The binder covers a largely hydrophobic surface of methylglyoxal synthase, where an extended stretch of the target's chain runs between helices, with polar and charged side chains around the rim. All structures and effects on binding described here come from computation, not from laboratory tests.

Target sequence: MKTIALVAHDKQKVNMAEWANKNRAILGKYNLVGTEGTCETVNSVTGLNIDPLGHGPDGGDIVIANEVLQGNIDLIIFMIDVRTPHGHEHDIQTLLRICVLKNVPIALNKRSAELMFSSEMMKEKD

Starting binder: FHLPGWEQEVQNFDNEDGTVSRLETFSDPEATLYEITIAPADNQDEEDAVQFMLPAGLLAEFQEPAEDLVRDEARLGAFMRAVLAR

Computed backbone of the complex, before any changes:
């Protein structure tokens, strides 16, 4: 079973929850993990059971990077807010280097996540 | 997520509906990671863009050049789904 990590910056959590709610059935086929704040928001809206990885006050990106390093993540959906500076740029660069080592791709916004999963819904023609 | 010093390639393409898309690839100096963006040519709003970070090892495994993926949202989507289905 493939594992998808869900990560959203604060202003993107609504987009993450909307996307996850719309795609509940398809997402149920995967093991879902995420940062604590993302999981709280998405689980409350969708009824999904996204597993929060760690609980450090500022360490969510590092926790995801460690899971990637352990080979536990197949895809990251990271809905970023590029317009508002945040203090996590170094942690993101660390995550990217680990994703290179482990060949893990990242979708960077809601539009990208929709592109990946809308074709899955279209496969209902089977 | 690209950093200063990454190599950039940019193209514009006319879509069938008359709109224009900006296709953009950034790669690190060692070509190990690509940032691929497809967006409306006159708009840099992230909500209107398709954007992925793709490790070069995935592209090599599927024998897929990055420049072909940026030309077509459908091809990029199919590639991402194939990666997840591995």
């Amino acid at each position: 079973m493939k594992t998808i990590a869900l990560v959203a910056h604060d202003k993107q959590k609504v987009n993450m929850a909307e996307w996850a709610n719309k795609n509940r059935a398809i997402l149920g086929k995967y093991n879902l993990v995420g940062t604590e704040g993302t999981c709280e928001t998405v689980n409350s809206v969708t009824g999904l059971n996204i597993d929060p990885l760690g609980h450090g006050p500022d360490g969510g990106d590092i926790v995801i990077a460690n899971e990637v390093l352990q080979g536990n993540i197949d895809l990251i959906i990271f809905m970023i807010d590029v317009r508002t500076p945040h203090g996590h740029e170094h942690d993101i660069q660390t995550l990217l280097r680990i994703c290179v080592l482990k060949n893990v791709p990242i979708a960077l916004n809601k539009r990208s996540a929709e592109l990946m999963f809308s074709s899955e819904m279209m496969k209902e023609k089977d | 997520f690209h950093l200063p010093g990454w190599e950039q390639e940019v193209q514009n393409f006319d879509n069938e509906d008359g709109t224009v898309s900006r296709l953009e690839t950034f790669s690190d100096p060692e070509a190990t990671l690509y940032e691929i963006t497809i967006a409306p040519a006159d708009n840099q709003d992230e909500e209107d863009a398709v954007q992925f970070m793709l490790p070069a090892g995935l592209l090599a495994e599927f024998q897929e050049p990055a420049e072909d993926l940026v030309r077509d949202e459908a091809r990029l989507g199919a590639f991402m789904r194939a990666v997840l289905a591995r």

At the outset, the binder's fourth strand pairs with the target's backbone at Ile106 and Leu108, while its third helix and N-terminal loop cover neighbouring patches. Each mutant is made from, and compared with, the best design so far, called the template.

Does Q51Y do anything to binding at all? Yes, it is predicted to weaken it greatly. Gln51, in the binder's fourth strand, lies against the target's Leu108, and backbone hydrogen bonds tie it to Leu108 and Ser112. The tyrosine mutant cannot be placed reliably on the target. Tyrosine has the same backbone groups, so its bulky ring may be what disturbs the pairing.

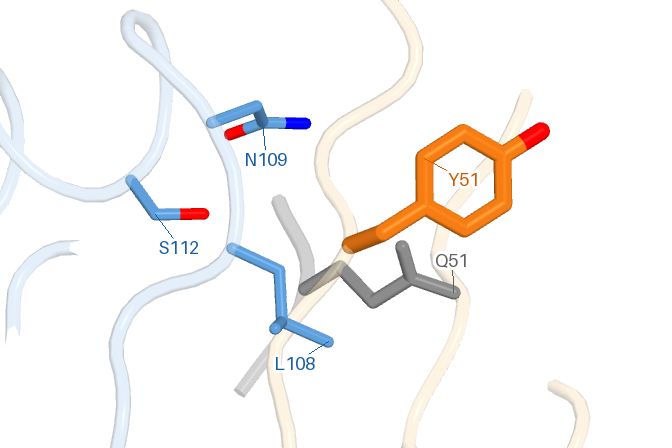
Q51Y laid onto the template's pose by target Leu108, Asn109 and Ser112, with the old side chain gray, the new one orange and target residues blue. In every panel, a dashed line is a polar contact in that particular model; the discussion ignores those that don't recur across predictions.

Could L58V cost the binder some of its grip? Yes, the predicted grip loosens sharply. Leu58, in the binder's first helix, rests on the target's Asn103 and Pro105, whereas the shorter valine only grazes Asn103. Elsewhere, binder Phe1 loses target Ile80 and Ile92, and binder Leu33 loses target Leu96, suggesting that the fit shifts well beyond the replacement.

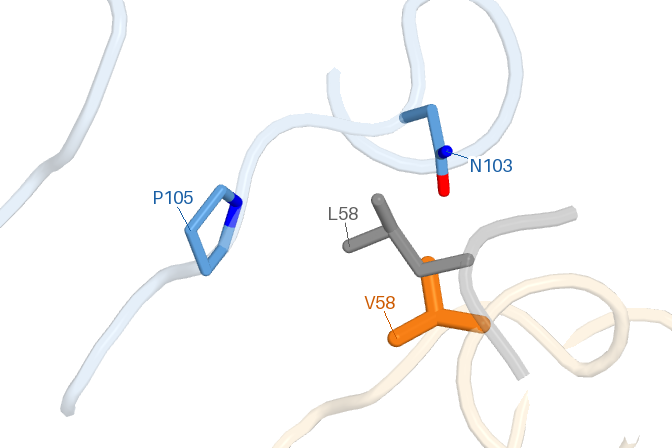
L58V beside target Asn103 and Pro105.

Rank P55I against the template: which binds more strongly? The template, by a wide predicted margin. Pro55, in the binder's fourth strand, nestles against the target's Val100, Asn103, Val104 and Pro105. With isoleucine, no dependable complex emerges. Both residues are nonpolar, so proline's compact ring or its restraint on the backbone probably matters.

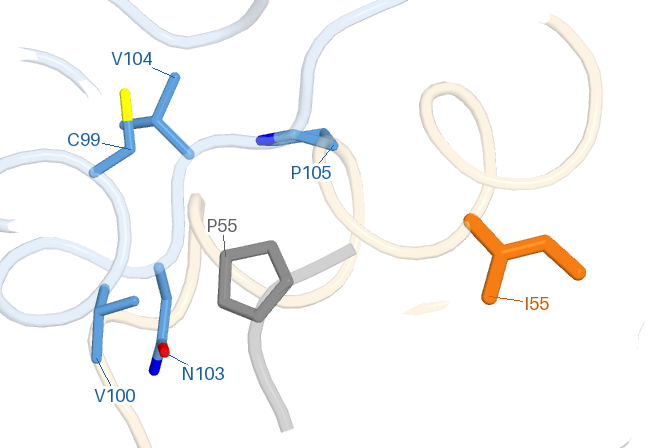
P55I laid onto the template's pose near target Val100, Asn103, Val104 and Pro105.

Which direction does binding move with R86Q? Steeply downward, in the prediction. Arg86, the binder's last residue, is linked to the target's Lys2 by a backbone hydrogen bond, and the glutamine mutant has no convincing bound position. Glutamine could in principle keep such a bond, so the contacts leave this loss unexplained.

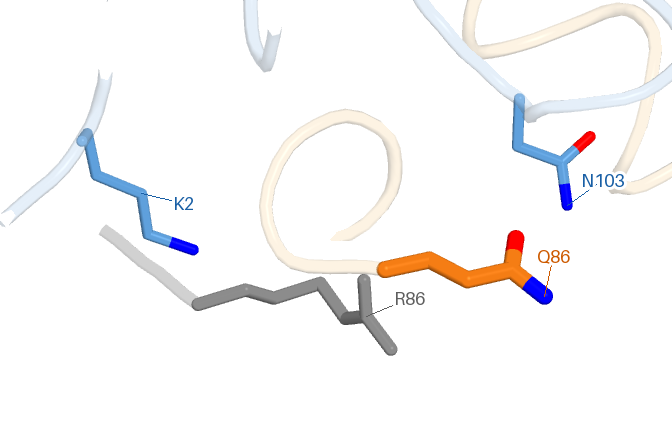
R86Q laid onto the template's pose near target Lys2 and Asn103.

Is there any binding penalty from E73L? Yes, a heavy one is predicted. Glu73, in the binder's third helix, forms a salt bridge with the target's Arg111. Leucine cannot pair with that charge, which plausibly explains why the mutant's placement becomes uncertain.

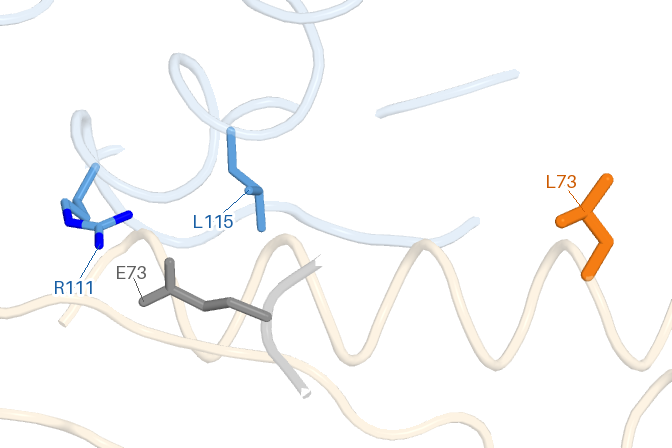
E73L laid onto the template's pose beside target Arg111 and Leu115.

Were the binder to carry H2S, how would it fare? It is predicted to bind better than the template. His2, in the binder's N-terminal loop, has no stable contact with the target, and serine merely brushes the target's Gln93. The gains appear nearby, where binder Leu3, Pro4 and Trp6 now lie against target Leu96, Gln93 and Arg97, respectively. A smaller side chain may let the loop settle onto this target helix. The H2S mutant becomes the template.

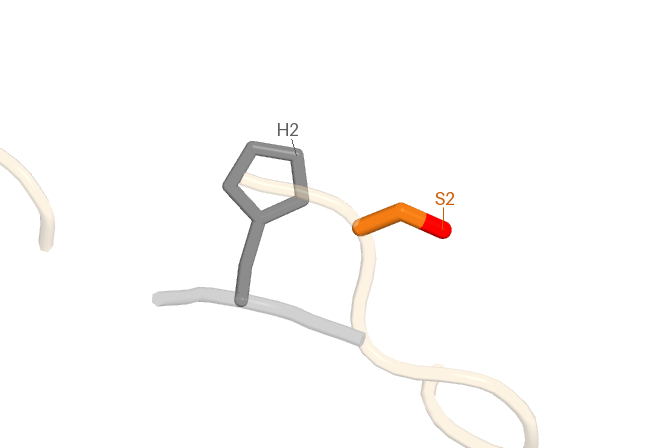
H2S with the old binder laid onto the new pose, and no target residue close enough to be drawn.

Does G77Y have any effect on binding? Yes, it weakens predicted binding severely. Gly77, in the binder's third helix, just touches the target's Leu115, and with tyrosine there is no trustworthy pose. Glycine's lack of a side chain probably permits a close approach that a large ring obstructs.

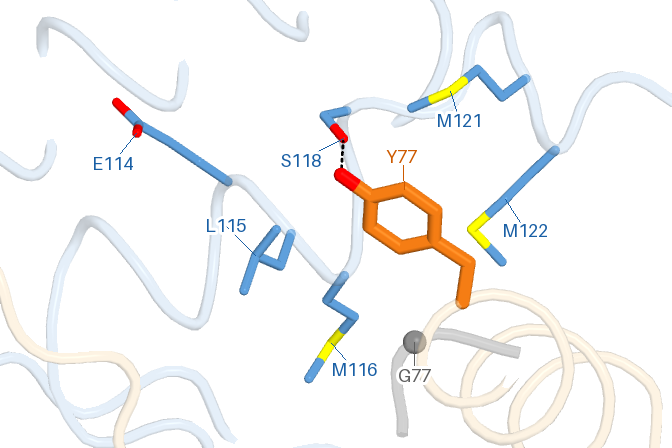
G77Y near target Glu114, Leu115, Met116, Ser118 and Met121.

Could V50D loosen the binder's hold? Yes, the modelled hold is far weaker. Val50, in the binder's fourth strand, sits against the target's Arg111, Ser112 and Leu115. The aspartate mutant finds no reliable position, despite the positive arginine nearby. The site seems to favor nonpolar contact with the leucine and the arginine's hydrocarbon stem, where burying a charge would be costly.

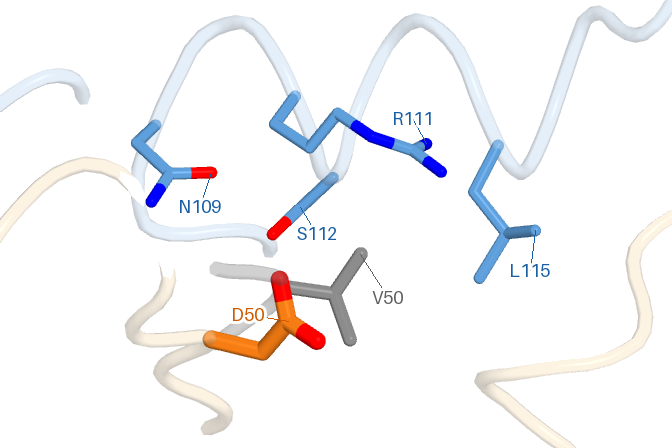
V50D laid onto the template's pose by target Arg111, Ser112 and Leu115.

Between F52W and the template, which binds more strongly? The template is predicted to be much stronger. Phe52, in the binder's fourth strand, fills the space among the target's Ala107, Ser112, Leu115 and Met116. Tryptophan leaves the bound arrangement in doubt, presumably because its larger ring system does not fit there.

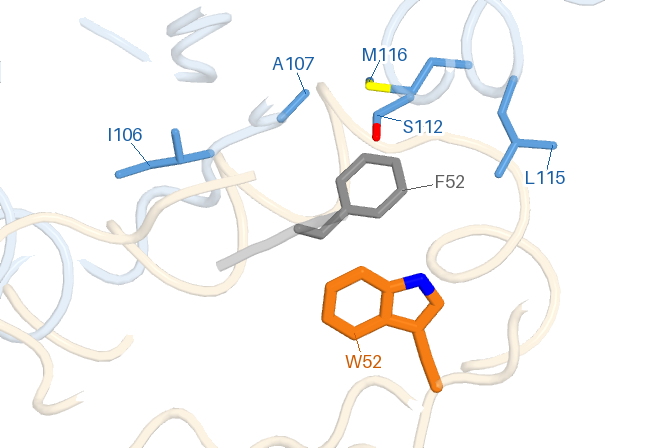
F52W laid onto the template's pose among target Ala107, Ser112, Leu115 and Met116.

Which way does V50A move binding? Far downward, according to the prediction. At this strand position, alanine keeps valine's contact with the target's Arg111 but loses Ser112 and Leu115. The contacts that binder Leu3, Pro4 and Trp6 gained with H2S also disappear. Together with the aspartate result, this suggests that the position needs enough nonpolar bulk to reach Leu115.

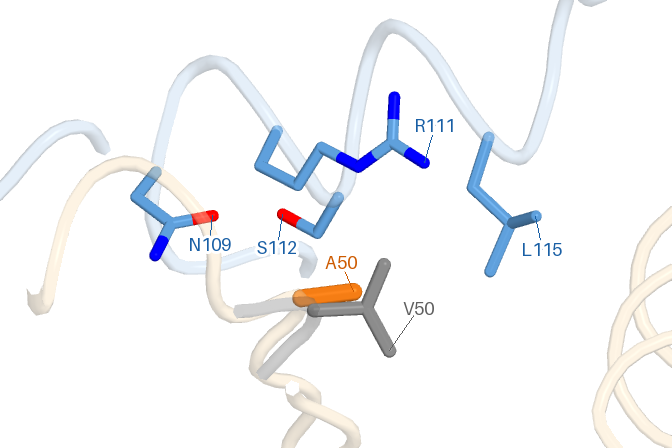
V50A beside target Arg111, Ser112 and Leu115.

Does D48N carry a binding penalty? Yes, a large predicted one. Asp48, in the binder loop before the fourth strand, makes only glancing contact with the target's Arg111, yet the asparagine mutant cannot be positioned with confidence. Losing a negative charge near the arginine may contribute, but so faint a contact hardly explains the size of the drop.

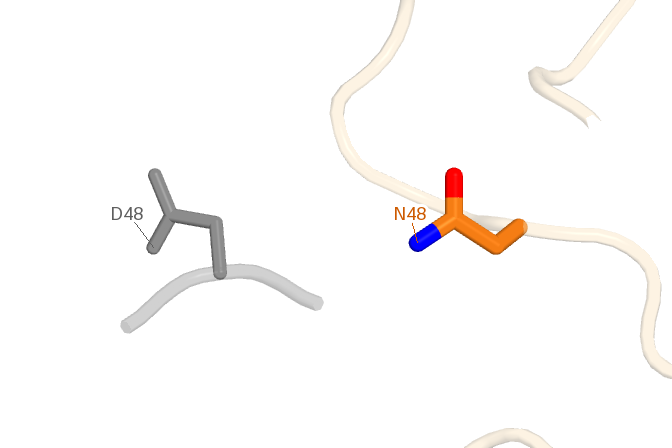
D48N laid onto the template's pose, with no target residue close enough to be drawn.

How would a binder carrying P55A fare against the template? It is expected to bind far worse. The binder's Pro55 meets the target's Val100, Asn103, Val104 and Pro105, and alanine gives no credible complex. Since both a smaller and a larger nonpolar side chain fare badly, proline's particular shape or rigidity looks more important than size alone.

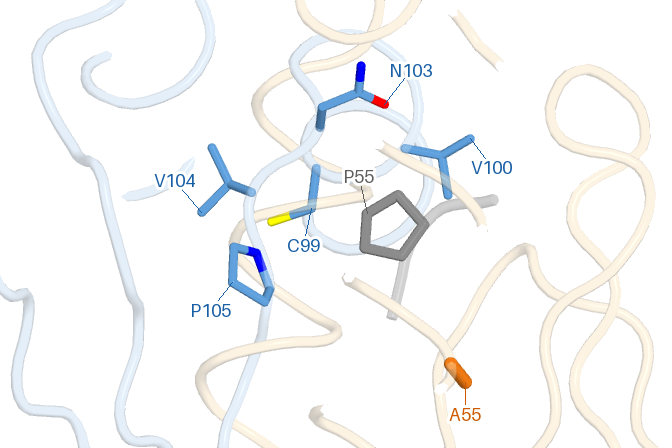
P55A laid onto the template's pose near target Val100, Asn103, Val104 and Pro105.

Does L58F change binding at all? Yes, predicted binding is much weaker. In this template, the binder's Leu58 rests on the target's Asn103 and Pro105 and also shares a backbone hydrogen bond with Asn103. With phenylalanine, the pose is unresolved. Valine may be too short for this spot, and a flat aromatic ring too bulky.

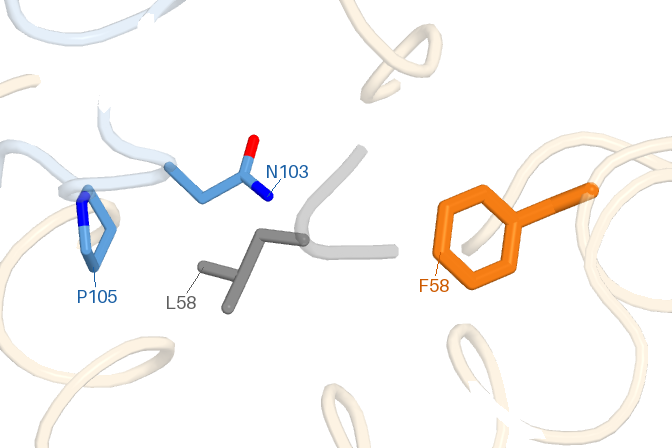
L58F laid onto the template's pose beside target Asn103 and Pro105.

Could E73D cost the binder some grip? Yes, a great deal of its predicted grip. The binder's Glu73 here combines its salt bridge to the target's Arg111 with packing against Leu115. Aspartate keeps the charge but yields no firm pose. It is a carbon shorter and less suited to helices, so, taken with the leucine result, the position appears to need glutamate's geometry as well as its charge.

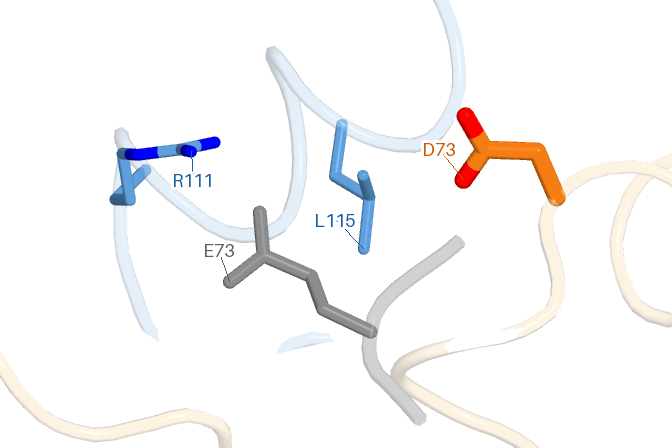
E73D laid onto the template's pose beside target Arg111 and Leu115.

Rank V50L against the template: which is the stronger binder? Neither; they look equivalent in the prediction. Leucine in the binder's fourth strand gives up valine's contact with the target's Ser112 but keeps Arg111 and Leu115. Unlike alanine or aspartate, it offers a sizeable nonpolar surface, which seems sufficient. The template keeps Val50.

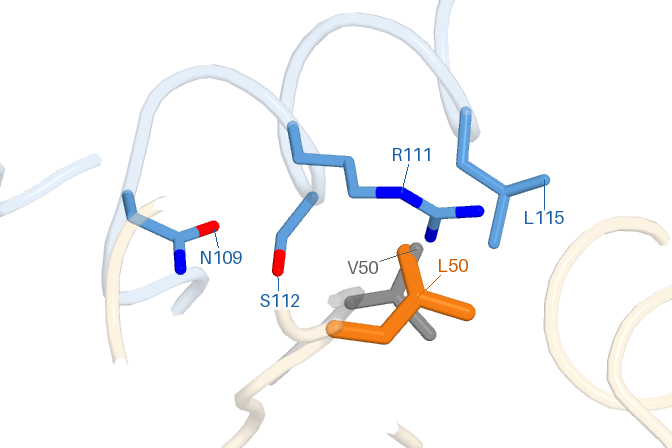
V50L beside target Arg111, Ser112 and Leu115.

In which direction does F1M take binding? Upward, as modelled. In the current template, Phe1 at the tip of the binder's N-terminal loop lies on the target's Ile92 and Leu96, and methionine touches the same residues. Its flexible chain may adapt to this hydrophobic patch better than a rigid ring, though the contacts themselves do not show why it gains. The replacement is kept, making F1M/H2S the template.

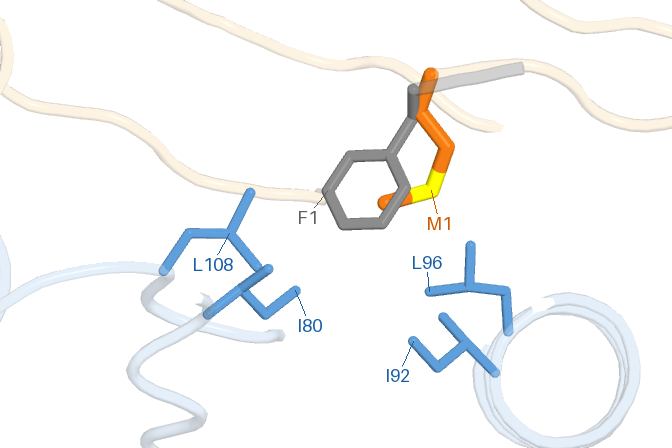
F1M near target Ile80, Ile92, Leu96 and Leu108.

Any binding penalty from P4G? None is predicted, and no bonus either. Pro4, in the binder's N-terminal loop, leans on the target's Gln93, while glycine instead has a backbone hydrogen bond with the target's Arg97. One interaction may offset the other. The template retains Pro4.

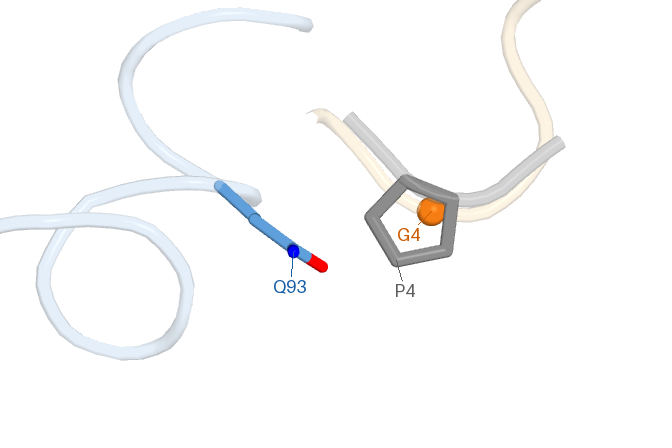
P4G beside target Gln93.

Were the binder to carry L3V, how would it compare? Its predicted binding is on par with the template's. Leu3, in the same loop, lies against the target's Gln93 and Leu96, whereas valine only skims Leu96 and Arg97. The binder's Met1 also loses contact with Leu96. The contacts do not explain why this thinner packing costs so little. Leu3 stays.

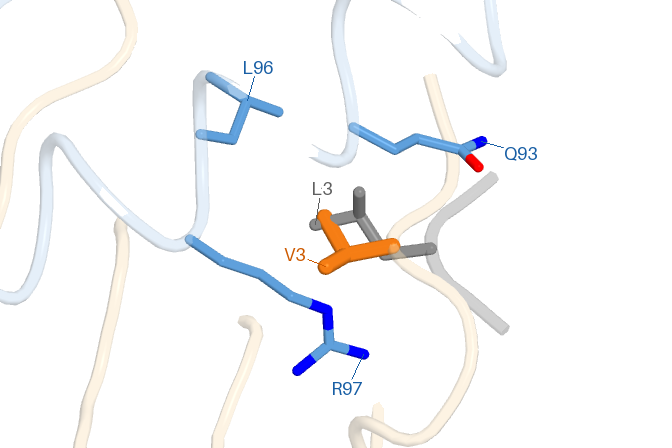
L3V near target Gln93, Leu96 and Arg97.

Does L58I do anything to binding? Not really; it is predicted to be neutral. Isoleucine in the binder's first helix still rests on the target's Asn103, but loses the backbone hydrogen bond and the contact with Pro105. Meanwhile, binder Leu84 gains contact with target Ile4, which may compensate. Unlike valine and phenylalanine, tried on earlier templates, isoleucine matches leucine's size, and that may be why it is tolerated. The template keeps Leu58.

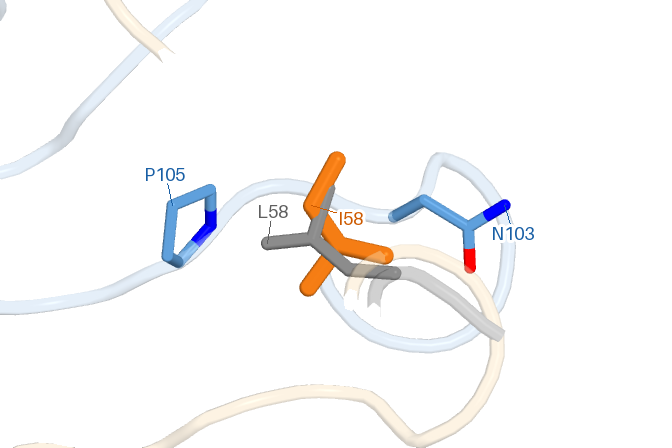
L58I beside target Asn103 and Pro105.

The best design overall is F1M/H2S, which has a confidently modelled interface and is predicted to bind far better than the starting binder.

Final binder: MSLPGWEQEVQNFDNEDGTVSRLETFSDPEATLYEITIAPADNQDEEDAVQFMLPAGLLAEFQEPAEDLVRDEARLGAFMRAVLAR

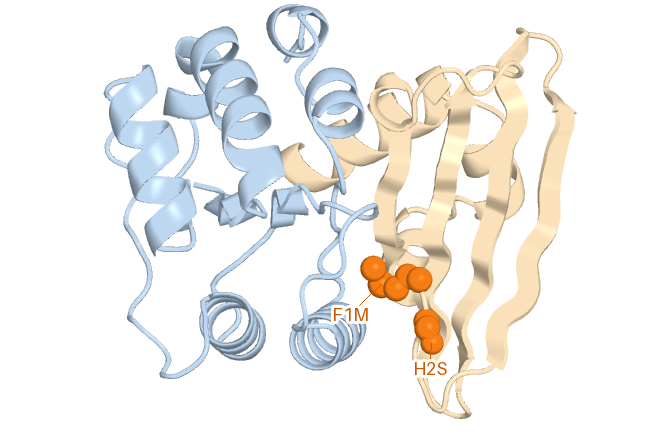
The whole final complex, with the target pale blue, the binder pale orange and the side chains that differ from the start as orange spheres.

For this target, the predictions favor a binder strand that pairs with target Ile106 and Leu108 and carries closely fitted side chains. On the binder, that means valine or leucine at position 50, glutamine rather than tyrosine at 51, phenylalanine rather than tryptophan at 52, and proline at 55. Beside the strand, they favor leucine or isoleucine at 58 against target Asn103, glutamate at 73 to reach target Arg111, and glycine rather than a large ring at 77. Binder Met53, Met80 and Leu84 add hydrophobic packing, and binder Asp28 pairs with target Arg97, though none of these is tested by replacement.

The predicted gains come from the binder's N-terminal loop, with flexible, nonpolar methionine at position 1 and small serine at 2, while positions 3 and 4 tolerate the replacements tried. The predictions argue against enlarging aromatic side chains in the strand, putting a charge or a very small residue at 50, and shortening the side chain at 58 or 73. They also favor keeping the binder's Asp48 and Arg86, whose modest contacts belie the predicted cost of replacing them.